Mutations in a minibinder designed against a Bacteroidota ribonuclease P protein component

The starting design is a 64-residue minibinder that lays a strand and a helix against the protein component of ribonuclease P from Bacteroidota. All structures and binding outcomes here are computed predictions rather than measurements.

Target sequence: MRTTFKAYERLKREQHIDTLFRTGKAFSFSPVRFLYIVVPRADAADAPVMAGFSVPKKKFRKSVHRHRITRLLREAWRLHKHRIYTTLPPDKQIHLFIIYNSTEMPDYKTIEDAVVKGIDFLGMRDKE

Starting design: MEKIYKGNFTITFKKDGDIVNVELENEDMEIEMDVPKSEFESYLKWLIKALEKQGYKVKVKEKN

The binder's third strand pairs with the target backbone at Phe53 and Val55, while acidic binder side chains form salt bridges with target Lys57, Arg66 and Arg74. The binder's helix covers target Leu20, Phe21, Met50 and His95. This design is the initial running best, and all mutations are in the binder.

Trial 1. The p.Asp28Asn + p.Glu32Gly variant is predicted to perform worse than the running best. Binder loop residue Asp28 originally hydrogen-bonds to the backbone of target Lys57, while strand residue Glu32 engages target Phe53, Thr70 and Arg74. The variant cannot be placed reliably. Glycine may loosen the pairing strand, but neither mutation is tested alone.

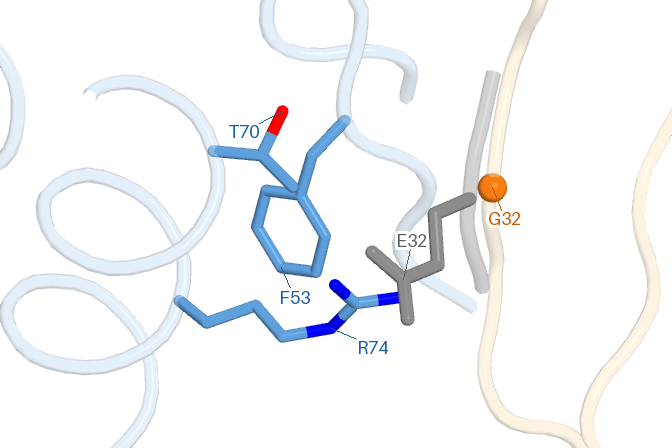
p.Glu32Gly, with the old side chain in gray, the new residue in orange and target Phe53, Thr70 and Arg74 in blue. These views use one predicted model apiece and draw its polar contacts as dashes; the text goes by what most predictions agree on, which may be fewer bonds.

Trial 2. Compared with the running best, p.Tyr56Glu has its predicted binding judged worse. The loop tyrosine rests against target Leu20, and its replacement leaves the binder's position uncertain. A charged carboxylate is probably a poor substitute for an aromatic ring beside leucine.

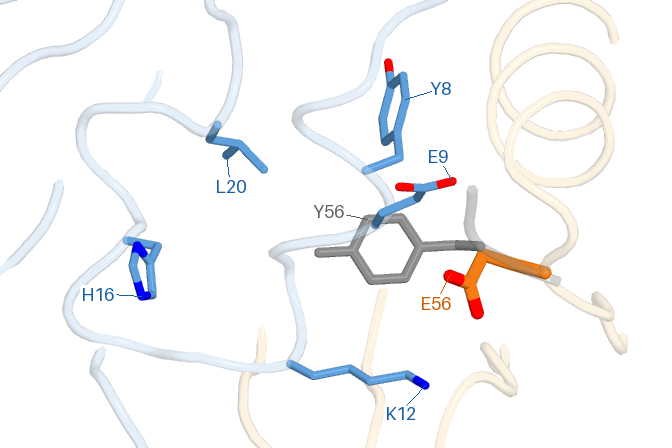
p.Tyr56Glu with target Lys12, His16 and Leu20.

Trial 3. Should p.Glu39Asn + p.Trp46His be adopted, the target is expected to be held more weakly. In the binder's helix, Glu39 hydrogen-bonds to target Ala47 and Gln93, and Trp46 contacts target Phe21 and His95. The smaller replacements may fall short of these partners, although no dependable model of the complex emerges to show it.

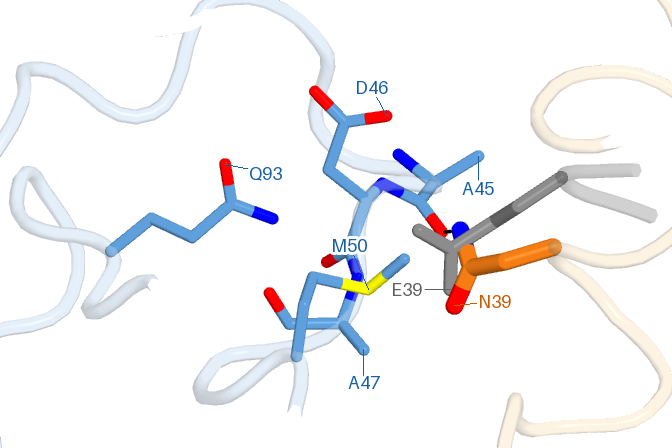
p.Glu39Asn with target Asp46, Ala47 and Gln93.

Trial 4. Against the target, p.Ile31Thr is predicted to perform far better than the running best. On the third strand, isoleucine contacts target Ile17, Gly52, Ser54 and Phe97. Threonine trades Ile17 for Phe53 and hydrogen-bonds to Ser54, which loses its bond to the binder's Glu30 backbone. Binder Met29 also settles against target Ser54, Val55 and Pro56. Threonine plausibly suits this site by combining a strand-favoring branched shape with a hydroxyl. The mutation is carried forward.

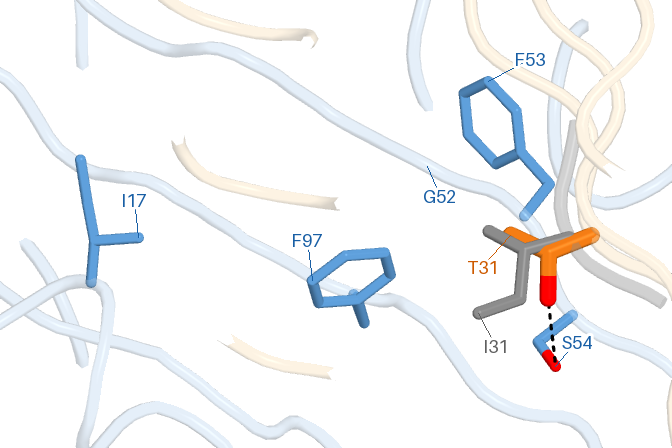
p.Ile31Thr with target Gly52, Phe53, Ser54 and Phe97.

Trial 5. For p.Asn26Glu, computed binding is judged worse than that of the running best. This loop position keeps its backbone hydrogen bond to target Lys57 and newly reaches target Gln15, His16 and the Ile17 backbone. Binder Phe9 and Met29 also gain contacts, while Glu30 loses its packing against target Arg66. These changes do not clearly explain the decline.

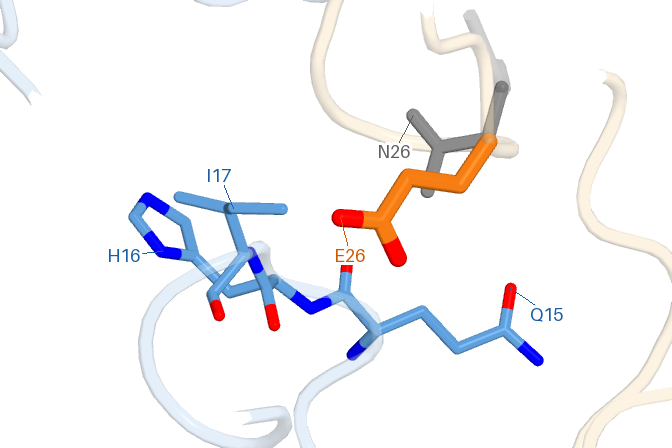
p.Asn26Glu with target Gln15, His16 and Ile17.

Trial 6. With p.Glu25Asp + p.Glu30Asn, the target is expected to be held far more weakly. Binder Asp25, on the second strand, preserves the salt bridge to target Lys57. Binder Asn30, on the third, keeps its backbone pairing with target Val55 but loses both packing and salt bridge with Arg66. The binder shifts, and its Thr31 and Trp46 lose touch with target Gly52 and His95, respectively. Shortening both side chains while removing a charge may unseat it.

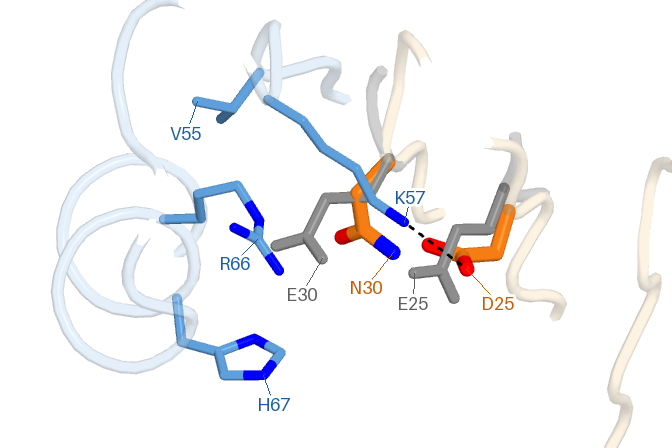
p.Glu25Asp + p.Glu30Asn with target Val55, Lys57 and Arg66.

Trial 7. The p.Glu39Tyr + p.Leu47Met variant is predicted to perform worse than the running best. Binder Tyr39 removes a like-charge approach to target Asp46 and hydrogen-bonds to His95 as well as Gln93, but gives up the bond to the Ala47 backbone. At binder helix position 47, neither leucine nor methionine touches the target consistently. The cost could lie in the lost bond or in the binder's internal packing.

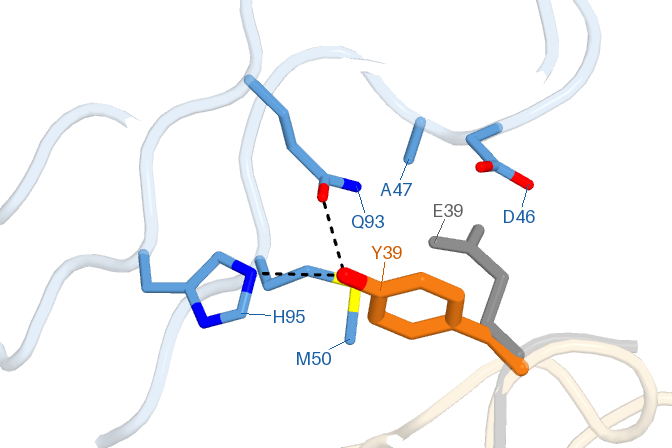
p.Glu39Tyr with target Asp46, Ala47, Gln93 and His95.

Trial 8. Set against the running best, p.Trp46Tyr + p.Gln54Met is judged far worse in modelled binding. Along the binder's helix, position 46 moves from target His95 to Phe21, and position 54 exchanges a glancing contact with target Arg22 for Thr19 and Leu20. Binder Pro36 comes away from target Met50. Weaker seating around Met50 and His95 may be responsible, though neither mutation is isolated.

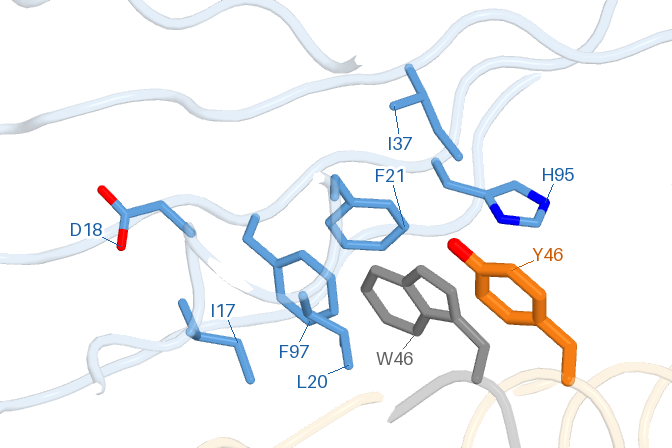
p.Trp46Tyr with target Phe21, Ile37 and His95.

Trial 9. Should p.Met29Trp + p.Gln54Asn be adopted, the target is predicted to be held more tightly. On the binder's third strand, Trp29 retains methionine's contacts with target Ser54, Val55 and Pro56 and extends to Ile17 and Ile99. Binder Asn54 lies against target Leu20 and hydrogen-bonds to its backbone, whereas glutamine only grazes Arg22. Broader nonpolar coverage and the new bond may both contribute. Both mutations are carried forward.

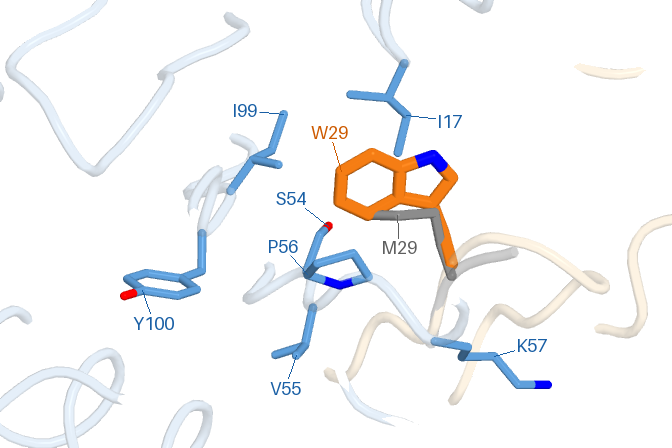
p.Met29Trp with target Ile17, Pro56 and Ile99.

Trial 10. The p.Glu32Leu variant is predicted to perform on par with the running best. Leucine keeps the strand pairing with target Phe53 and the contact with Thr70 but forfeits the Arg74 salt bridge. The charge therefore appears dispensable when pairing and packing survive. The binder retains Glu32.

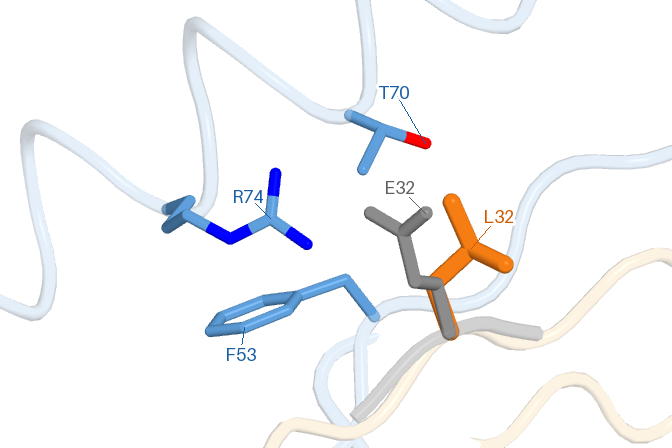
p.Glu32Leu with target Phe53, Thr70 and Arg74.

Trial 11. For p.Phe9Tyr + p.Ala50Phe, computed binding is judged better than that of the running best. Binder position 9, on the first strand, touches target Leu20 with either ring. In the helix, Phe50 contacts target Leu20 and Ile37, whereas alanine meets Phe21. Target Phe21 now lies against binder Trp29 instead of Trp46, and binder Asn54 gains target Thr23. The added ring plausibly fills hydrophobic space, but its contribution is not separated from that of Tyr9. Both mutations are carried forward.

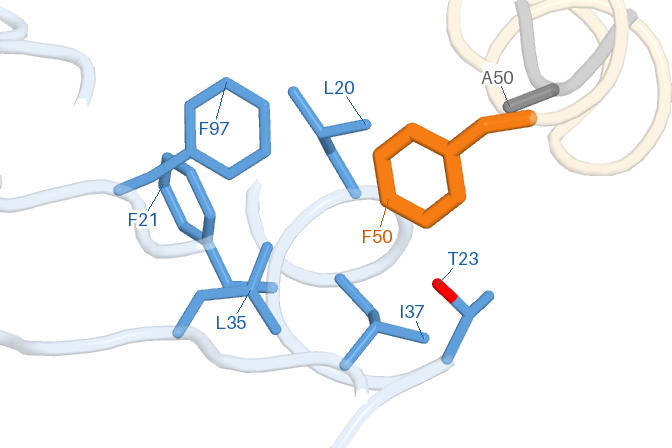
p.Ala50Phe with target Leu20, Phe21 and Ile37.

Trial 12. With p.Leu51Ile, the target is expected to be held about equally tightly. This helix position loosens its contact with target Leu20. Binder Phe50 gains target Phe97, while binder Glu25 loses packing against target Lys57. These small changes may offset one another, and Leu51 stays.

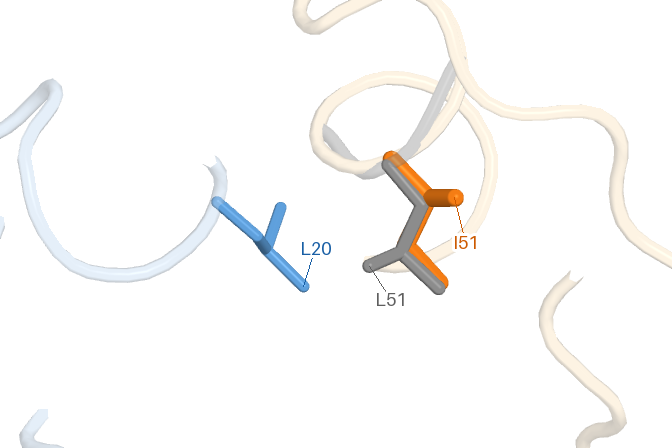
p.Leu51Ile with target Leu20.

Trial 13. Against the target, p.Trp29Glu + p.Phe50Leu is predicted to perform worse than the running best. Binder Glu29 hydrogen-bonds to the backbone of target Ile17 but abandons tryptophan's contacts with Phe21, Ser54, Val55, Pro56 and Ile99. Binder Leu50 loses target Ile37 and only brushes Leu20. New contacts, including a salt bridge from binder Glu27 to target Arg13, apparently cannot replace the aromatic packing.

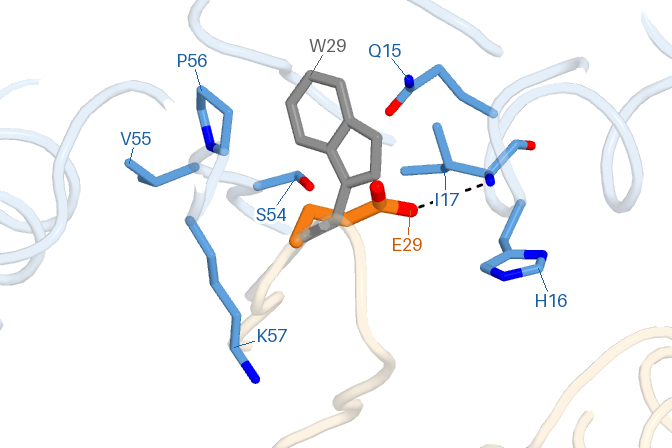
p.Trp29Glu with target Ile17, Ser54, Val55 and Pro56.

Trial 14. Compared with the running best, p.Ile4Tyr + p.Glu39Tyr is judged roughly equivalent in predicted binding. Binder loop position 4 makes no lasting target contact in either form. Binder Tyr39 again swaps a hydrogen bond to target Ala47 for one to His95. This hints that Met47 contributes to the decline in trial 7, although the backgrounds differ. Neither mutation is kept.

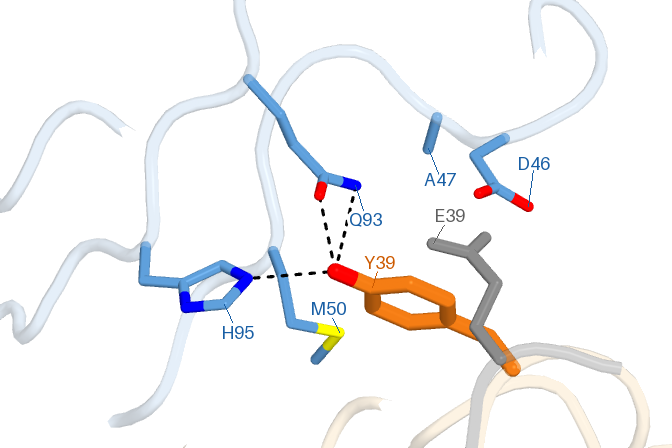
p.Glu39Tyr with target Asp46, Met50, Gln93 and His95.

Trial 15. Should p.Glu30Ile be adopted, the target is predicted to be held about as tightly. Isoleucine maintains the pairing with target Val55 and the contact with Lys57 but loses Arg66. Loss of that salt bridge alone thus seems unlikely to explain trial 6, where Asp25 or asparagine's weaker strand preference may matter. The binder retains Glu30.

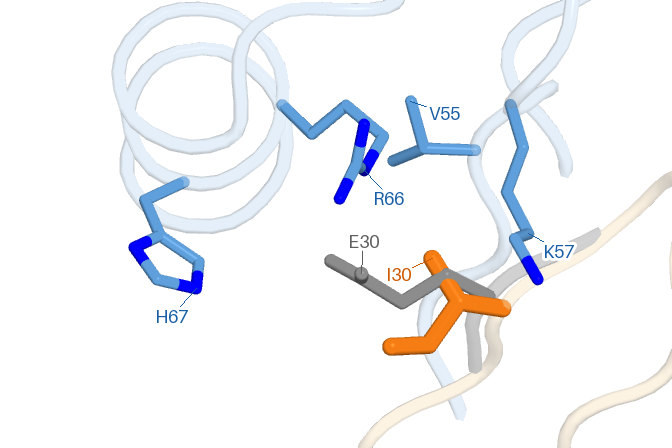
p.Glu30Ile with target Val55, Lys57 and Arg66.

Trial 16. The p.Lys6Met + p.Phe50Tyr variant is predicted to perform on par with the running best. Binder loop position 6 goes from skimming target Thr19 to contacting His16 and Arg22. Binder Tyr50 keeps target Ile37, trades Leu20 for Phe21 and hydrogen-bonds to Thr23. Binder Asn54 also loses its packing against Leu20, so gains and losses may balance. Neither mutation is kept.

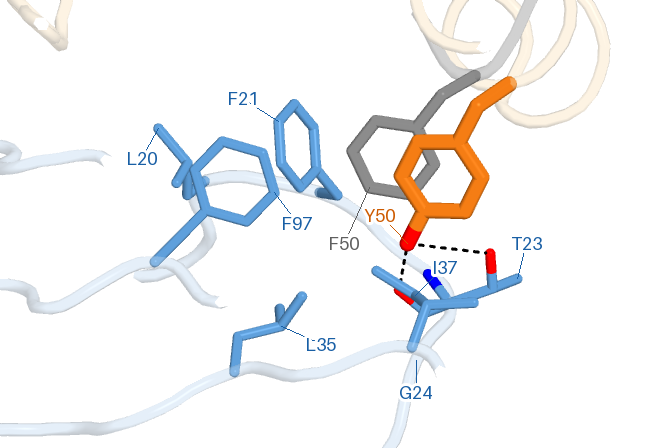
p.Phe50Tyr with target Leu20, Phe21, Thr23 and Ile37.

The overall best design carries p.Phe9Tyr + p.Met29Trp + p.Ile31Thr + p.Ala50Phe + p.Gln54Asn. It is predicted to bind far better than the starting design, and its interface is modelled with confidence.

Final design: MEKIYKGNYTITFKKDGDIVNVELENEDWETEMDVPKSEFESYLKWLIKFLEKNGYKVKVKEKN

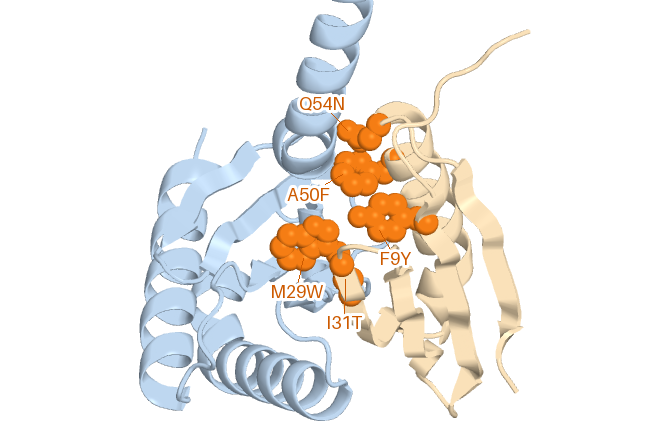
The final complex, with the target in pale blue, the binder in pale orange and side chains that differ from the start as orange spheres.

The predictions favor a binder strand paired with target Phe53 and Val55. It should carry threonine at position 31 to hydrogen-bond with target Ser54, the only gain traced to a single mutation. Paired mutations support large aromatics at binder position 29, over target Pro56 and Ile99, and at position 50, beside target Ile37, where phenylalanine or tyrosine serves. The favored design also keeps binder Trp46 against target His95 and surrounds target Leu20 with binder Tyr9, Leu51, Asn54 and Tyr56. Acidic binder residues face the target's lysines and arginines, although Glu30 can give way to isoleucine, or Glu32 to leucine, with little predicted change.

The predictions disfavor glutamate at binder positions 26 and 56. They also disfavor combinations that put glycine in the pairing strand, shorten both Glu25 and Glu30, or shrink the aromatics at positions 29, 46 and 50.